Substitutions in a minibinder against a Fur family ferric uptake transcriptional regulator

Target sequence: MTNATSATRGGRRGGLPTRATAPSTQQRAAAPSRSTRQGAAVEGALRAQDGFRSAQEIYTALRSAGQNVGLSTVYRHLQAFAEQGLADVIHTAEGETAYRLCDLSADRKHHHHLVCRDCGRAEEIEARAIERWSKQVATTHGYAEVDHTVEIFGVCPDCAA

Starting binder sequence: PEDFEGEEELIAFLRARGLSDAIIQVIRELFREIRRARASRGGPRKRFRLQEKIIRILFENGLDDDEFDDRIDRFFEEILAAQ

In silico complex, binder last:
Amino acid sequence: MTNATSATRGGRRGGLPTRATAPSTQQRAAAPSRSTRQGAAVEGALRAQDGFRSAQEIYTALRSAGQNVGLSTVYRHLQAFAEQGLADVIHTAEGETAYRLCDLSADRKHHHHLVCRDCGRAEEIEARAIERWSKQVATTHGYAEVDHTVEIFGVCPDCAA
Amino acid sequence: PEDFEGEEELIAFLRARGLSDAIIQVIRELFREIRRARASRGGPRKRFRLQEKIIRILFENGLDDDEFDDRIDRFFEEILAAQ
């Protein structure tokens, strides 16, 4: 019995007598895949940022650090992070999408952010009145499983100075 | 009306990979919008949104492997350098 069962691992696993180029669990004597390295680079660049950043901003940061990751590739990884719930996403009035890695220590699905439109700095805010109002609206209209997001855009004190 | 350098080569590449003329016209219009956005105060953010829209259209039409990423990414670097 080989140690490579596709059902084995949500996390990292070790392997046995699998050939180095095997397509299955792809025994890891070889370097991480291009997609894995690029994903780690995108995640690292996003983690190094303070606040919400667009794909272009992440792309520019990677290029400044000497990493050759294209804009389309950055976009794909950021979208994957958002789909996996690893990144928060906001949409500006101009249609730009911006990302920030989720704070895994926070157990809240509904995040209210105050976001600087100039530097992307974000502060999590509590708004019990909005949460209460949302529940009341849902009840009045008979909706179940409601969800909401609130982003407030302004200029932070440092950018306003 | 001056096209971006390399725009027609990119369009030929996209057509060779099977994109329809209708989709190519949408992409040409997005390039025109990027040229217009470069002249405005909101240009960088609008330009970036237009580039994301192009990338999404390419994704939805099956242009989603490393060769396509490399080709479109080279072209976008030329657009960004022109800013």

All structures and binding effects described here, however plausible, were computed rather than measured.

The first design introduced I55P/F59N/F76Y into the starting binder, which had no reliable placement on the target and thus no assignable contacts. The model expected binding to fall. The variant also lacked a defined position, and proline may have disrupted the binder's third helix.

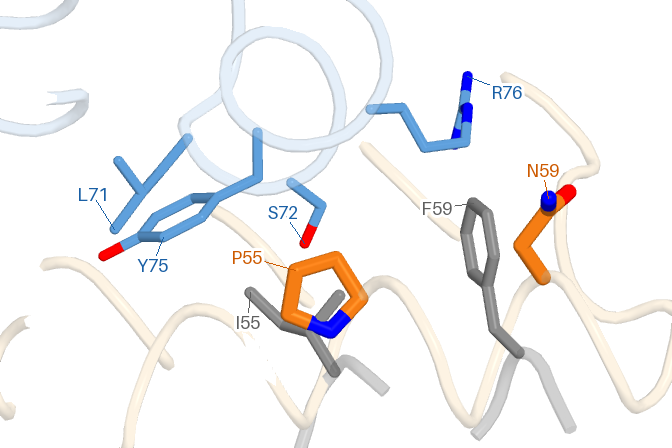
I55P/F59N near target Leu71, Ser72, Tyr75 and Arg76, with old side chains gray, new ones orange and target residues blue. Each close-up shows one of several predicted models, with close polar atoms joined by dashes; some don't hold up in repeat predictions, and the text doesn't count them.

L63H/D64S altered a loop of the same starting binder. It looked like an improvement in predicted binding and became the best design so far. The binder now adopted a defined position, with Ser64 hydrogen-bonded to target Arg76 and His63 making no lasting contact. The new bond may have helped, although neither substitution was tested alone.

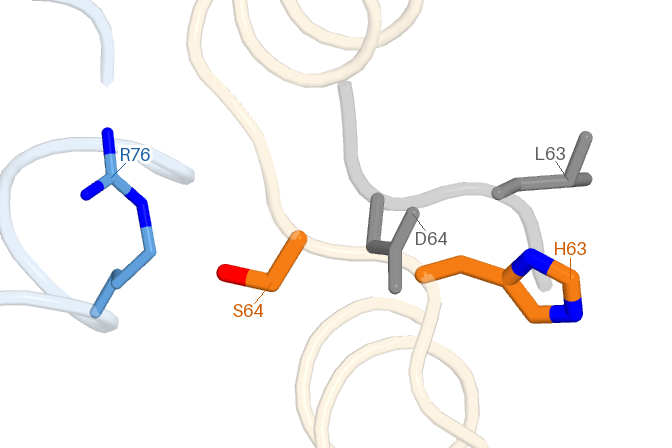
L63H/D64S beside target Arg76.

S64G/I72L/D73R replaced that serine and two residues of the fourth helix. Binder Ile72 had grazed target Ser72, while Asp73 had rested against target Gly70 and Ser72 and hydrogen-bonded to Ser72 and the Leu71 backbone. Judged against the best design so far, the variant had greatly diminished predicted binding. It could not be placed reliably, perhaps because arginine cannot reproduce the hydrogen bonds of a short carboxylate near the start of a target helix.

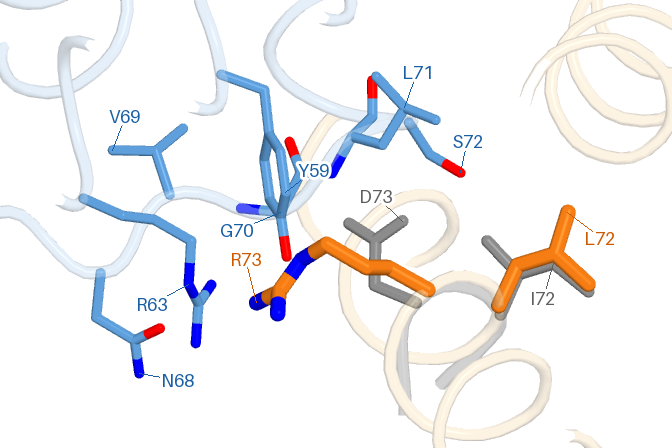
I72L/D73R overlaid on the earlier design's pose, near target Gly70, Leu71 and Ser72.

R56W/F59Y/S64Q also replaced Ser64, together with Arg56, which lay against target Tyr75, and Phe59, which contacted target Tyr75, Arg76 and Gln79. This design was predicted to be probably looser than the best so far. Its position was uncertain, and the larger side chains may have fitted poorly.

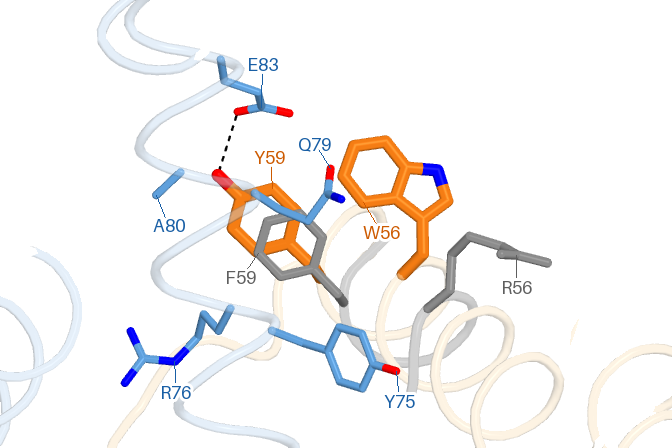
R56W/F59Y near target Tyr75, Arg76 and Gln79.

I55E/F59L changed Phe59 and its helical neighbour Ile55, which sat against target Leu71, Ser72 and Tyr75. According to the model, the pair probably lowered affinity sharply. No dependable complex emerged, plausibly because a charge had entered a largely nonpolar contact while an aromatic ring was lost.

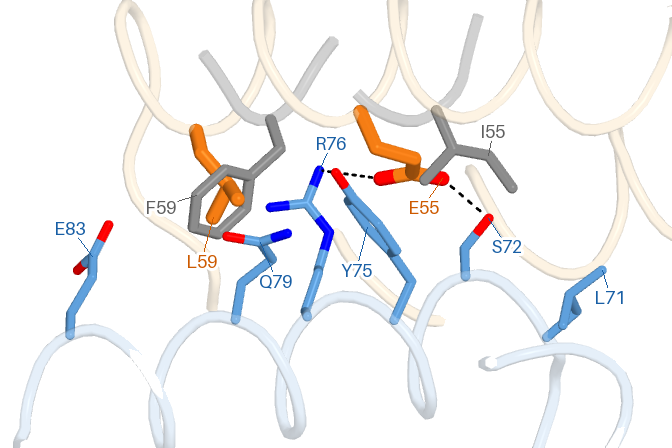
I55E/F59L near target Leu71, Ser72, Tyr75, Arg76 and Gln79.

R45W/F59Y/S64K replaced Arg45, which formed a salt bridge with target Glu96, and again altered Phe59 and Ser64. Predicted affinity slipped, and the binder lost its defined position. Both designs combining Tyr59 with a longer residue at 64 had now fared worse, but the responsible substitution could not be identified.

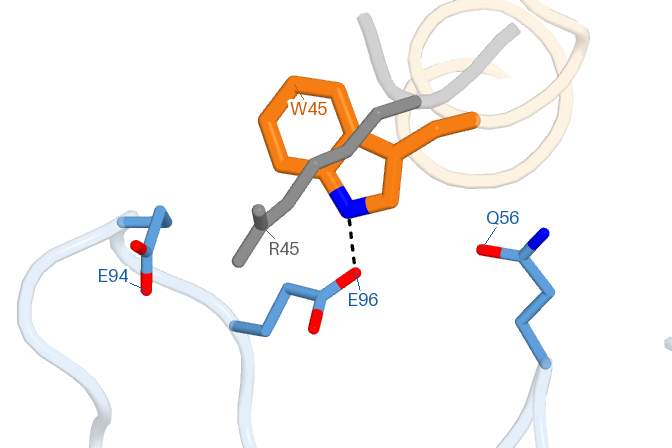
R45W near target Gln56, Glu94 and Glu96.

I55K/F59Q returned to the nonpolar pair flanking target Tyr75. The model expected binding to fall steeply and could not settle on a placement. With either charge at binder position 55 accompanying a large loss, the likelier problem was reduced hydrophobic contact rather than the sign of the charge.

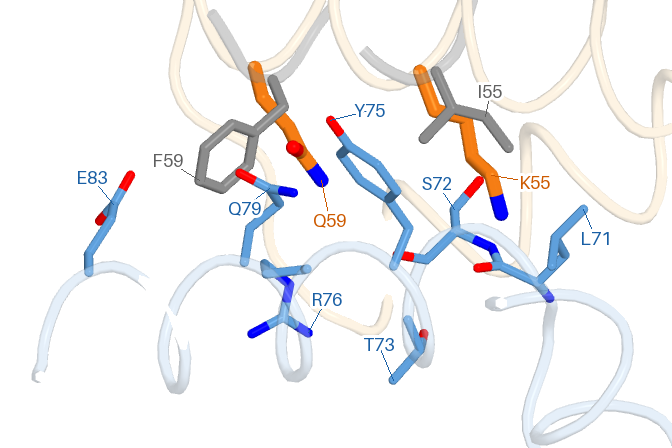
I55K/F59Q overlaid on the earlier design's pose, near target Leu71, Ser72, Tyr75 and Arg76.

R49M/I55L/D69S altered Ile55 along with Arg49, which brushed target Glu94 and Gly95, and Asp69, which touched target Ser72 and formed a salt bridge with Arg76. Predicted binding looked essentially unchanged, and the substitutions were not retained. Leu55 preserved the isoleucine's contacts, Met49 lay along target residues 94 to 96, and Ser69 hydrogen-bonded to target Arg76. Binder Glu77 gained a hydrogen bond to target Tyr59, while Asp73 lost one to target Ser72. These exchanges may have balanced out.

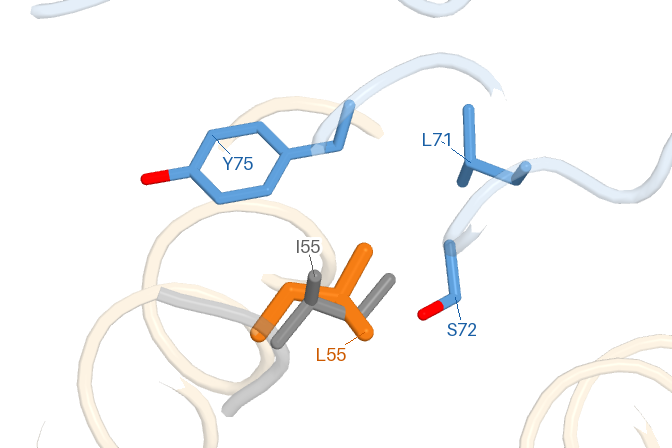
I55L beside target Leu71, Ser72 and Tyr75.

I55E/E67K/E77I combined a change at Ile55 with changes at Glu67, which had no persistent target contact, and Glu77, which paired with target Arg63. Relative to the best design so far, it conferred much weaker predicted binding. The complex was undefined, consistent with poor tolerance of charge at position 55, although removing the salt bridge may also have contributed.

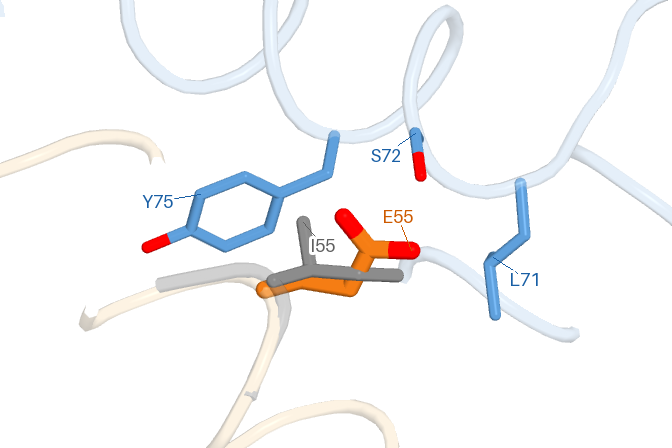
I55E overlaid on the earlier design's pose, near target Leu71, Ser72 and Tyr75.

R45A/R49Y/I72T replaced the binder's salt-bridge partner for target Glu96 and two residues with only marginal contacts, Arg49 and Ile72. The modelled binding was probably looser, and no trustworthy placement remained. Removing both arginines near the target's acidic Glu94 and Glu96 may have mattered, but the contacts did not establish a cause.

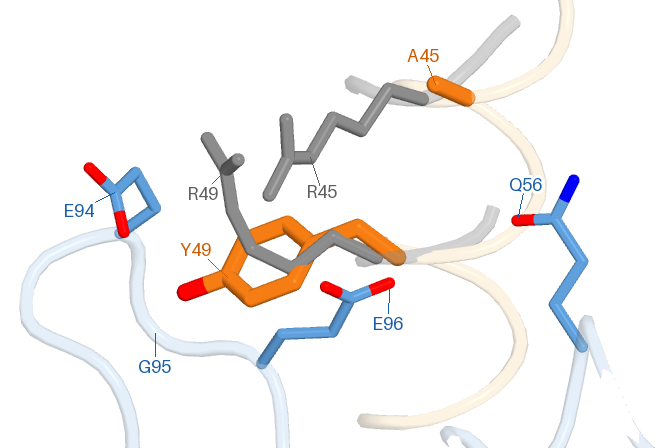
R45A/R49Y near target Gln56, Glu94, Gly95 and Glu96.

Q51R/E52F/D73L changed Gln51, which lay against target Leu71, Glu52, which lay against target Tyr75, and the hydrogen-bonding Asp73. In the model, this probably reduced affinity greatly. The binder again had no settled position. Leucine cannot form side-chain hydrogen bonds, and this second large loss involving Asp73 suggested that the aspartate helped anchor the complex.

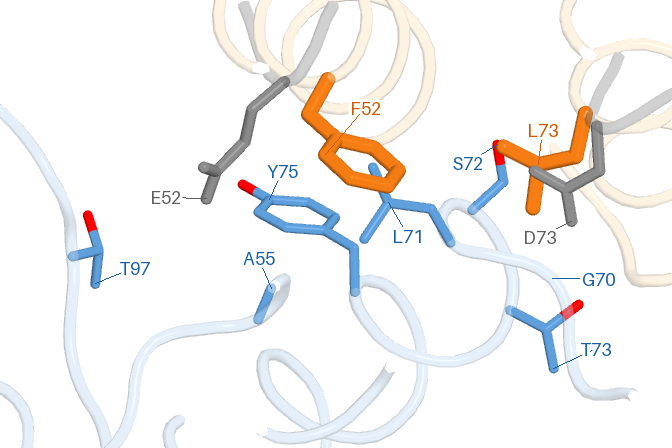
E52F/D73L overlaid on the earlier design's pose, near target Gly70, Leu71, Ser72 and Tyr75.

R45P/F48E/E52I altered Arg45 and Glu52, with their contacts to target Glu96 and Tyr75, and Phe48, which rested on target Gln56 and Leu71. Predicted affinity climbed substantially, making this the best design so far. Pro45 only skimmed target Gln56, Glu48 hydrogen-bonded to it, and Ile52 fitted against target Gln56 and Leu71. Binder Asp69 gained a hydrogen bond to target Ser72, and Asp73 exchanged one to Ser72 for one to the Thr73 backbone. A nonpolar residue at 52 may have seated the helix better, and the Arg45 salt bridge was evidently dispensable here.

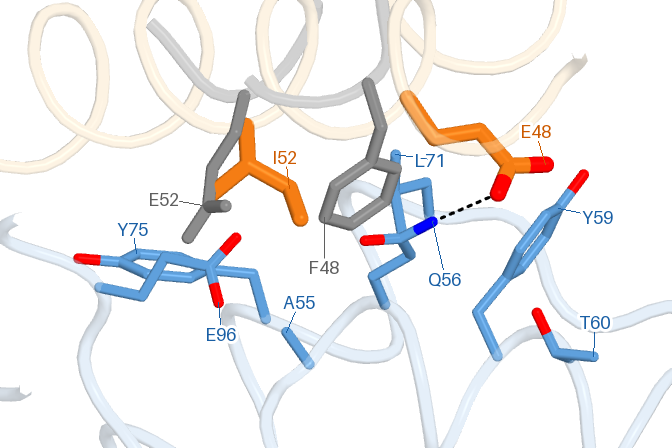
F48E/E52I near target Ala55, Gln56, Leu71 and Tyr75.

R35A/Q51F changed Arg35, which had no stable target contact, and Gln51, next to target Leu71. The model expected binding to hold, and neither substitution was kept. Ala35 likewise made no contact, Phe51 met target Leu71 only lightly, and binder Phe59 lost contact with target Arg76. Both substituted positions appeared peripheral.

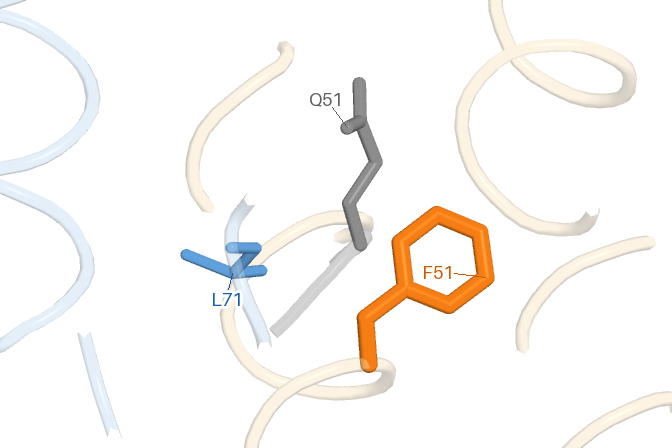
Q51F beside target Leu71.

E48L/H63V/L80E replaced Glu48, hydrogen-bonded to target Gln56, and two residues without sustained target contacts. It appeared to improve predicted binding and became the best design so far. Leu48 lay against target Gln56 and Tyr59, whereas Val63 and Glu80 remained unengaged. Nonpolar contact at 48 plausibly outweighed the lost hydrogen bond, although indirect effects of the other substitutions could not be excluded.

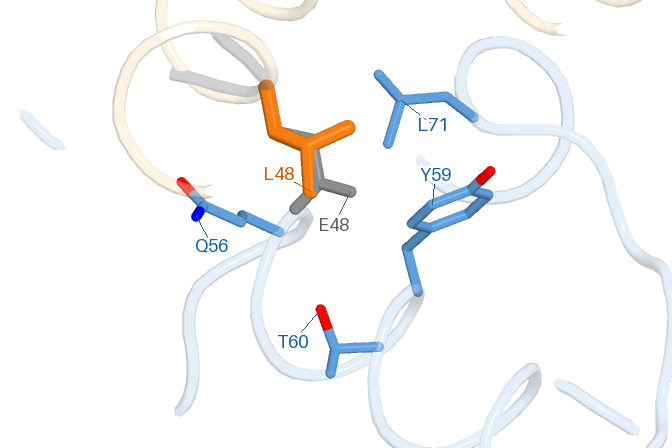
E48L near target Gln56, Tyr59, Thr60 and Leu71.

P44M/I52Y changed Pro44, which had no regular target contact, and Ile52, by then resting on target Ala55 and Leu71. Compared with the best design so far, it conferred improved predicted binding and was retained. Met44 remained unengaged, but Tyr52 reached target Ala55, Gln56, Tyr75 and Glu96 and hydrogen-bonded to the Thr97 backbone. The binder shifted, so that Gln51 left target Leu71, while Arg56 and Asp66 gained hydrogen bonds to the target's Gly95 backbone and Ser35, respectively. Tyrosine probably suited this site by combining a broad ring with a hydroxyl that could reach the target's strand.

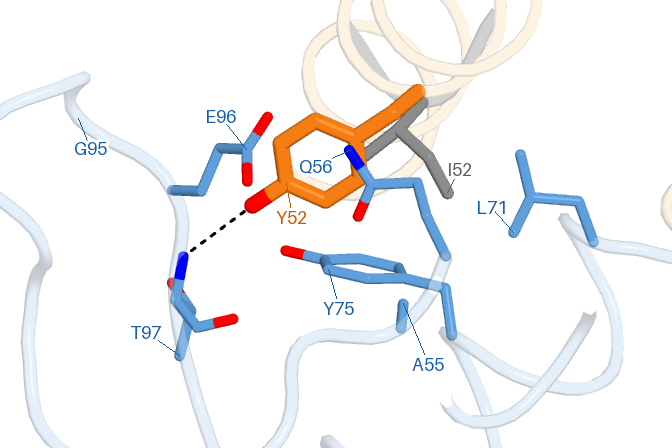
I52Y near target Ala55, Gln56, Tyr75, Glu96 and Thr97.

This last design was the best overall, with a confidently modelled interface and far better predicted binding than the start. It carried P44M/R45P/F48L/E52Y/L63V/D64S/L80E.

Final binder sequence: PEDFEGEEELIAFLRARGLSDAIIQVIRELFREIRRARASRGGMPKRLRLQYKIIRILFENGVSDDEFDDRIDRFFEEIEAAQ

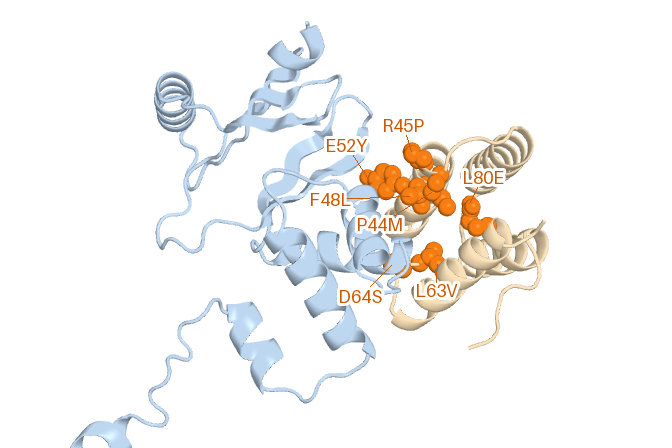
The final complex, with the target pale blue, the binder pale orange and side chains differing from the start as orange spheres.

The predictions favored a largely hydrophobic face on the binder's third helix: leucine at 48 against target Tyr59, and tyrosine at 52, isoleucine or leucine at 55 and phenylalanine at 59 around target Tyr75. Beside these, binder Arg49 paired with target Glu96, and Arg56 contacted target Tyr75 and the Gly95 backbone. On the fourth helix they favored acidic residues, with Asp66 and Asp69 facing target Arg76, Asp70 facing Arg34, Glu77 facing Arg63, and Asp73 hydrogen-bonding to target residues 71 to 73. Serine at 64 was retained, although its contact did not persist in the final model. The changes to avoid were charge or proline at 55 and replacement of Phe59 or Asp73, with the caveat that each was tested only alongside other substitutions.